Substitutions in a nanobody against a Hyphomicrobiales pirin family protein

Target, a pirin family protein from Hyphomicrobiales: MTVETSGLRGSGIVAPDTHLVQAQGPFQLRRIRPGISLGRSDDAGFGGLGLIDHARLQPGLVVRMHEHRNDEIISYMRSGRMQHTDSAGRSEVISPDRLMVMNAGSGFSHEEAVIGSDPIEMLQIFVRPDVANMEPDVQFIGLDEAERLNQWRLLTGPVGSGAPSFVRQAIYLYDTHVSAGVSIELPLVPGFDRWL

Starting nanobody, numbered sequentially: QVQLVESGGGLVQSGDSLRLSCTASGRIADFDILGWYRQAPGKRRELVADIYSGDATNYADSVKGRFTISRDNTKDTVYLQMNSLKPEDTAVYYCNAFDVPGVEKYWGKGTQVTVSS

Predicted structure:
Amino acid sequence: MTVETSGLRGSGIVAPDTHLVQAQGPFQLRRIRPGISLGRSDDAGFGGLGLIDHARLQPGLVVRMHEHRNDEIISYMRSGRMQHTDSAGRSEVISPDRLMVMNAGSGFSHEEAVIGSDPIEMLQIFVRPDVANMEPDVQFIGLDEAERLNQWRLLTGPVGSGAPSFVRQAIYLYDTHVSAGVSIELPLVPGFDRWL
Amino acid sequence: QVQLVESGGGLVQSGDSLRLSCTASGRIADFDILGWYRQAPGKRRELVADIYSGDATNYADSVKGRFTISRDNTKDTVYLQMNSLKPEDTAVYYCNAFDVPGVEKYWGKGTQVTVSS
Repeated sequence: MTVETSGLRGSGIVAPDTHLVQAQGPFQLRRIRPGISLGRSDDAGFGGLGLIDHARLQPGLVVRMHEHRNDEIISYMRSGRMQHTDSAGRSEVISPDRLMVMNAGSGFSHEEAVIGSDPIEMLQIFVRPDVANMEPDVQFIGLDEAERLNQWRLLTGPVGSGAPSFVRQAIYLYDTHVSAGVSIELPLVPGFDRWL
Repeated sequence: QVQLVESGGGLVQSGDSLRLSCTASGRIADFDILGWYRQAPGKRRELVADIYSGDATNYADSVKGRFTISRDNTKDTVYLQMNSLKPEDTAVYYCNAFDVPGVEKYWGKGTQVTVSS
């Protein structure tokens, strides 16, 4: 993962050795704590960005029903399929073609199960909400791979931003698939820092 | 903060059986992966067996067919039944619990198992 802060003076690359690594059985995790990665001692996060988990989960794992509070969580799948089941009775499959955004607020519980015989590779991006204890919500967005070919695809933005999903913080999420030999410019959102 | 306390270790002869217990200060149902590891002198700590939520199990090749991991959620205890013990099973055995959503591992202090020939 490459870190880029806004402005040319603030650009940098963060080496993986600042990450927290945990692995046990069918579960592997690399936790990026962006403030720690940038050498801060007073805040493990970076503005509204709390942390990023890069996780690999093997078939047969069920992450038991557990609660989040005051986390805005973007579940971004690289590969595999995962069954989300929550305390409100919703059941959805998430995959590289289907993004989940959880707005946990005052409390939201869910369990997650690896589906089929293929491992999961994913990012969970934890965004710190601007207001605590808001009404819980969860969003599922269908994704079209063609929309990110050699261009930036907007996935998530602040409430009212027009993005297909929202978090309750001043954070935008984009992705892209860049073909060999192609260059594209980073998205410009005035007044925002960028993390790549 | 969860504490794990192992018991049941000791000195036995080759071919004997032992049952290790690991009792948690909290609910073991709150962990997605429970396991037993061992460390012999001069070696790295290695997985012996683990049990997942939903009761799927996994064993190191060296213990398959001889060792059985199980749990009793009502007693908050994880067990390792060790049959047909061999001198190479001599090690300190550690209980482990992993809370996947919290990304937290907990280790016991270990219990010595010594198998004489």

All structures here are computed, and every effect on binding is a prediction drawn from them, not a measurement.

Predicted affinity for the D30E/I33T/F98H mutant drops sharply. In the starting nanobody, the D30 backbone hydrogen-bonds to target R64, while I33 and F98 together cover target Q24, P26 and F27. The mutant cannot be placed reliably, so lost hydrophobic packing is only a possible cause. The starting design remains the current lead.

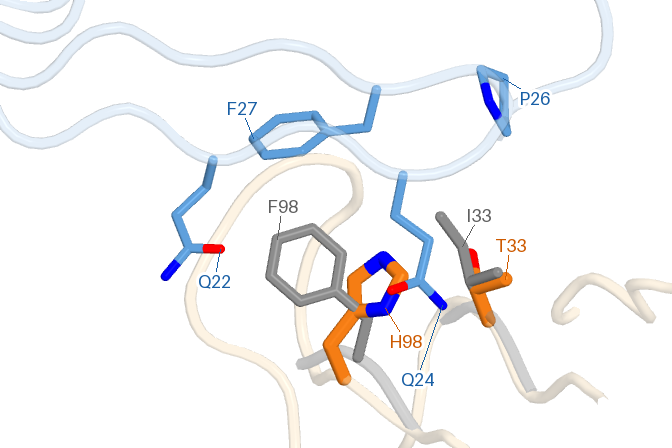
I33T and F98H overlaid on the starting pose near target Q22, Q24, P26 and F27, with old side chains gray, new ones orange and target residues blue. The close-ups each come from a single predicted structure, whose polar contacts are dashed; a bond that most other predictions lack is treated as absent in the text.

The D30W/I33E mutant looks like a much worse binder than the current lead in the model. Its pose is uncertain, but a charge where I33 lay against target Q24 and P26 is plausibly costly.

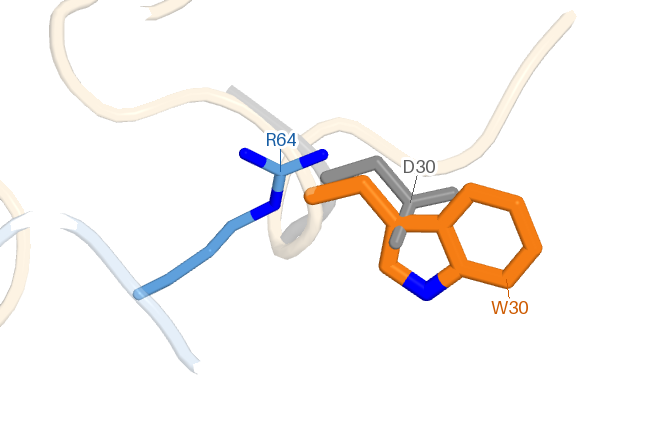
D30W overlaid on the starting pose beside target R64.

For predicted binding, D30Q/F98T/V100L is very harmful. Nanobody F98 and V100 both touch target F27 in the lead. Shrinking one and enlarging the other may spoil that fit, though no dependable pose confirms it.

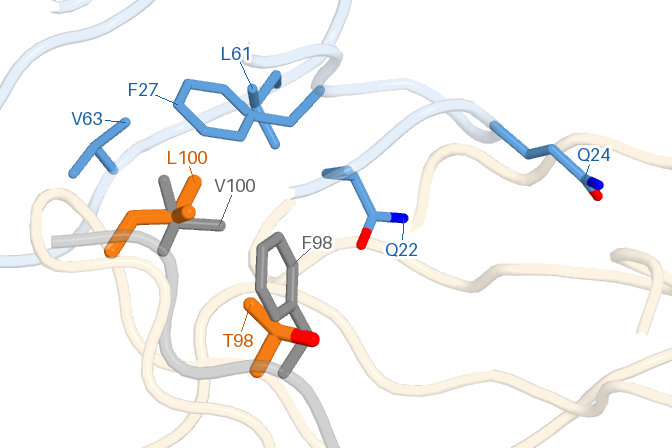
V100L and F98T near target Q24, F27 and V63.

Mutant D30Y/D32T/D99A is flagged for lower predicted affinity. Nanobody D32 and D99 both form salt bridges with target R64, and both acids are removed. The new contacts are unresolved, but lost charge pairing is a reasonable explanation.

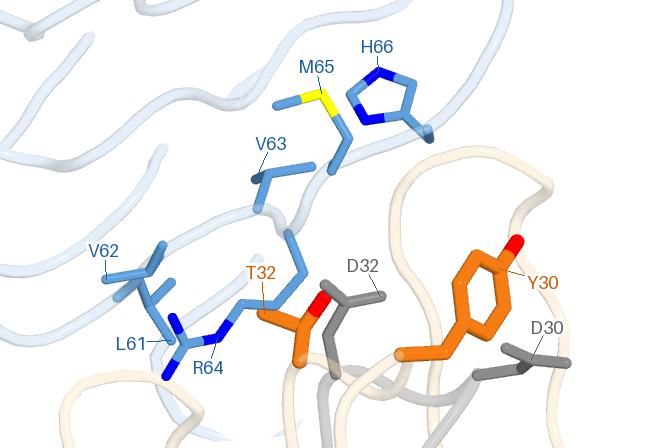
D32T and D30Y beside the target stretch from L61 to H66.

Consider D30S/V100N/K105Y, which is expected to weaken binding greatly. In the lead, V100 rests against target F27 and V63, and K105 hydrogen-bonds to the target A23 backbone. Polar asparagine probably suits that hydrophobic patch poorly, although the mutant has no trustworthy pose.

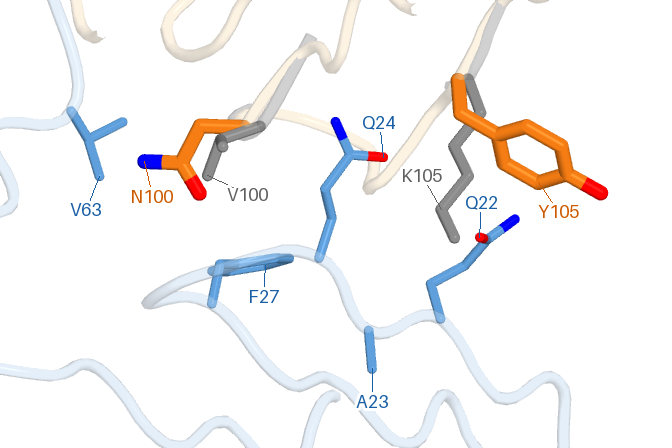
K105Y and V100N overlaid on the starting pose near target A23, Q24, F27 and V63.

Predicted affinity for Y52L goes up. This CDR2 tyrosine touches only target P26, whereas leucine also reaches G60 and L61, suggesting that a branched aliphatic side chain fits better between these target loops. Nanobody I33 gains target F27 and L61, and F98 gains Q22, while both lose target Q24, as does nanobody N96. Y52L becomes the current lead.

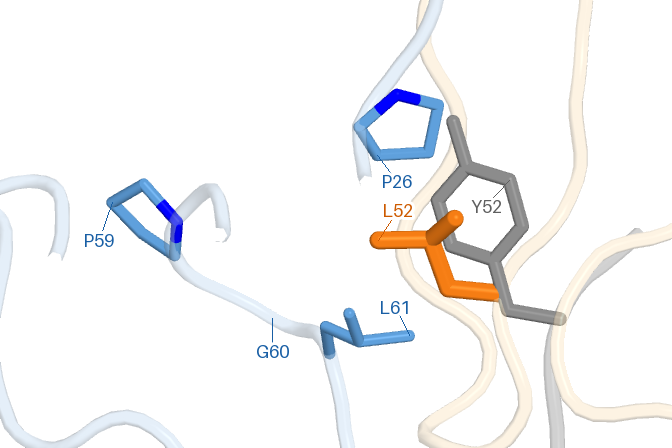
Y52L among target P26, P59, G60 and L61.

The D32Q/S53T/K105S mutant is modeled as a far worse binder than the current lead. There, nanobody D32, S53 and K105 hydrogen-bond to the target backbone at R64, V62 and V21, respectively. Disturbing these anchors together may explain the drop, but the mutant's placement is uncertain.

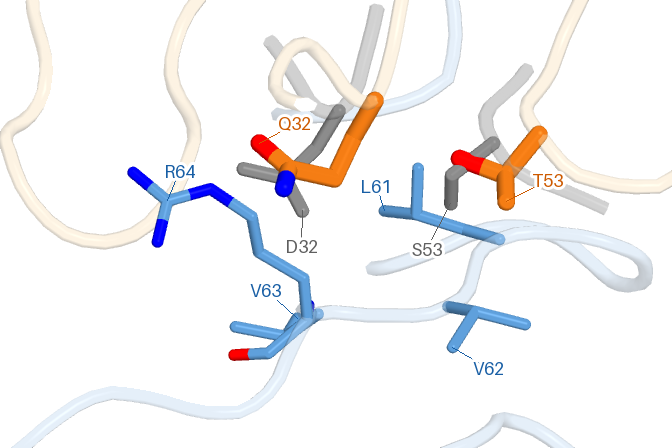
D32Q and S53T along target L61, V62, V63 and R64.

For predicted binding, G54T makes little difference. Nanobody G54 only grazes target G60 and V62, while threonine settles against V62. Contacts with target Q24 return, but nanobody I33 loses target F27 and L61, and L52 loses G60. Gains and losses may cancel, and the lead stays unchanged.

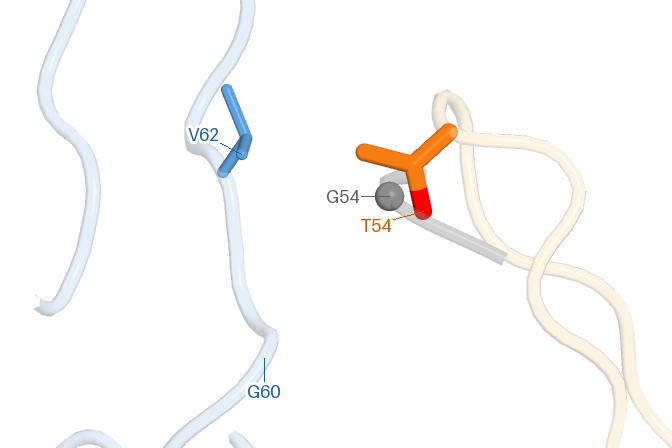
G54T beside target G60 and V62.

Mutant D50M/A56S/V100Y registers a steep fall in computed affinity. In the lead, D50 touches target P26, A56 touches target G60, and V100 sits against target F27 and V63. Tyrosine may be too large for the valine's place, though no reliable pose is available to check this.

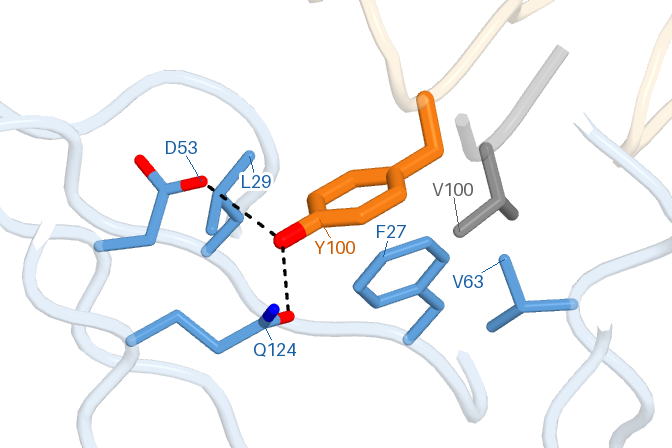
V100Y near target F27, L29 and V63.

Consider D32E/A56V/V103L, which is predicted to improve binding. Nanobody E32 keeps the hydrogen bond to the target R64 backbone, forms a salt bridge with its side chain and adds contact with V63. Nanobody V56 still touches target G60. In CDR3, L103 retains target L29, adds F27 and hydrogen-bonds through its backbone to Q22. Nanobody Y37 and N96 also gain hydrogen bonds to target Q24. Longer side chains of the same chemistry may reach the target better, but no single substitution can be credited. All three join Y52L in the current lead.

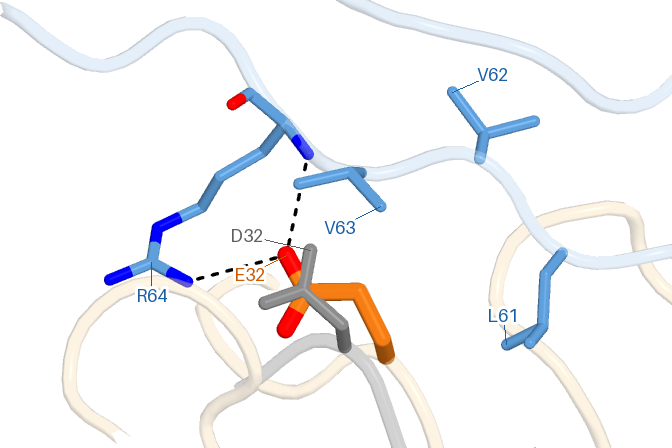
D32E along target L61, V62, V63 and R64.

Predicted affinity for E32Y falls steeply. Tyrosine cannot replace the glutamate's salt bridge with target R64, and the model finds no convincing pose. As a lone substitution, it shows that position 32 matters, probably through charge, size or both.

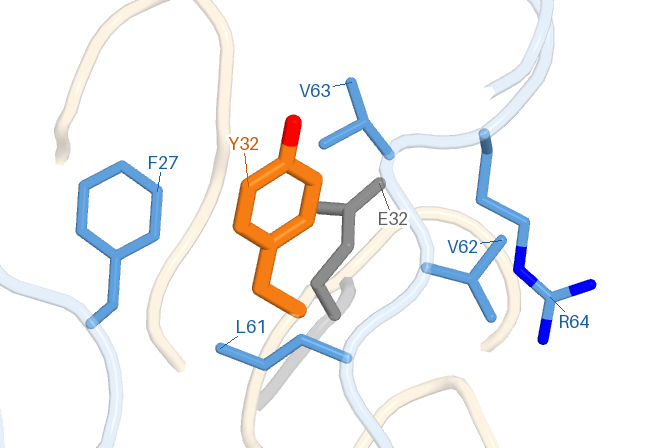
E32Y near target F27, V63 and R64.

The S53T mutant looks like a worse binder than the current lead in the prediction. Threonine still touches target V62 but loses serine's hydrogen bond to its backbone. The backbone bond between nanobody G54 and target G60 also disappears, as do I33 and Y37 contacts with target Q24. The added methyl may displace CDR2, and the lead keeps serine.

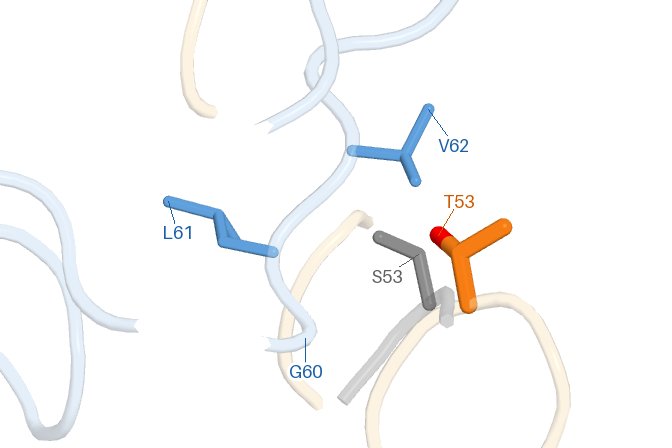
S53T beside target G60, L61 and V62.

For modeled binding, D30I/I33L/F98L is strongly detrimental. The lead's I33 contacts target Q24, P26 and L61, and its F98 contacts target Q22, Q24 and F27. Both positions stay hydrophobic, so shape may matter, but the pose is unresolved and D30I could also be responsible.

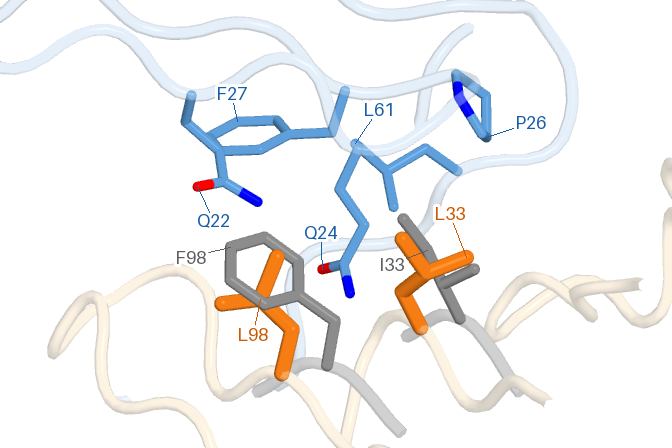
I33L and F98L among target Q22, Q24, P26, F27 and L61.

Mutant S53W/N96L/L103Y is flagged for much lower predicted affinity. Nanobody W53 lies against target V62 and R64, and Y103 against target F27 and L29, while L96 makes no lasting contact. The hydrogen bonds from these positions to target V62, Q22 and Q24 vanish, along with the bond from nanobody G54 to target G60. Extra bulk apparently does not compensate.

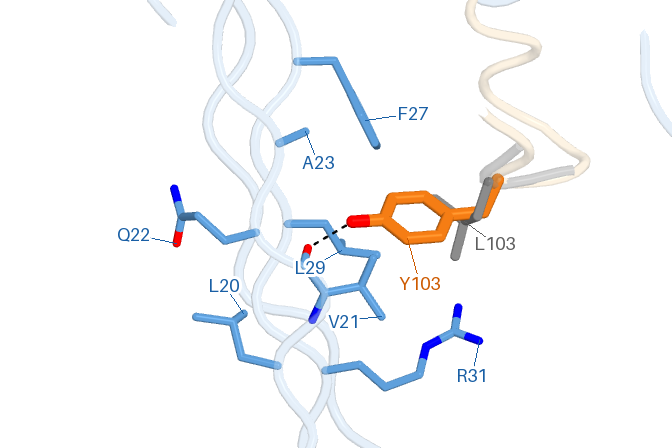
L103Y near target Q22, F27 and L29.

Consider S53T/G54T, which is expected to strengthen binding. Nanobody T53 gives up the hydrogen bond to target V62 and now only brushes it. Nanobody T54 hydrogen-bonds to the target G60 backbone, as glycine did, and also packs against that residue. S53T alone is unfavorable and G54T is neutral in an earlier lead, so the pair appears to cooperate, perhaps because T54 preserves the hold on G60. Some contacts with target Q22 and Q24 are lost, so the contacts explain the gain only partly. Both substitutions are kept.

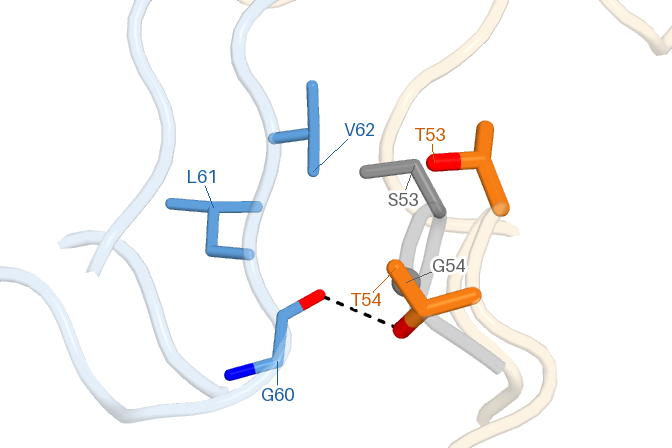
G54T and S53T beside target G60, L61 and V62.

The best design overall carries D32E, Y52L, S53T, G54T, A56V and V103L. Its interface is modeled with confidence, and it is predicted to bind far better than the starting nanobody.

Final sequence: QVQLVESGGGLVQSGDSLRLSCTASGRIADFEILGWYRQAPGKRRELVADILTTDVTNYADSVKGRFTISRDNTKDTVYLQMNSLKPEDTAVYYCNAFDVPGLEKYWGKGTQVTVSS

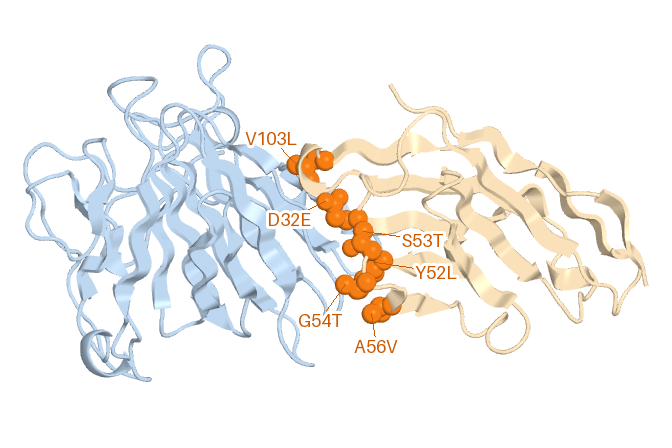
The final complex, with the target pale blue, the nanobody pale orange and side chains that differ from the start as orange spheres.

The predictions favor a binder that meets target R64 with acids at positions 32 and 99, with glutamate at 32 in the best design. Around target F27, L29 and V63, they favor a hydrophobic CDR3 surface made of F98, V100, P101 and L103. Nanobody I33 and L52 cover target P26, and leucine at 52 is the only gain traced to a single substitution. Hydrogen bonds from nanobody N96 to target Q24, and from K105 and T54 to the target backbone, complete the interface. Threonines at 53 and 54 are favored as a pair.

The predictions argue against tyrosine at 32 and against T53 beside G54. Less directly, because these substitutions come in groups, they disfavor polar residues at 33, 98 and 100, and large aromatics at 53, 100 and 103. Every mutant that replaces nanobody D30 fares worse, but none tests it alone. Overall, the modeled interface prefers modest adjustments of shape that preserve its charge pairing and hydrophobic center.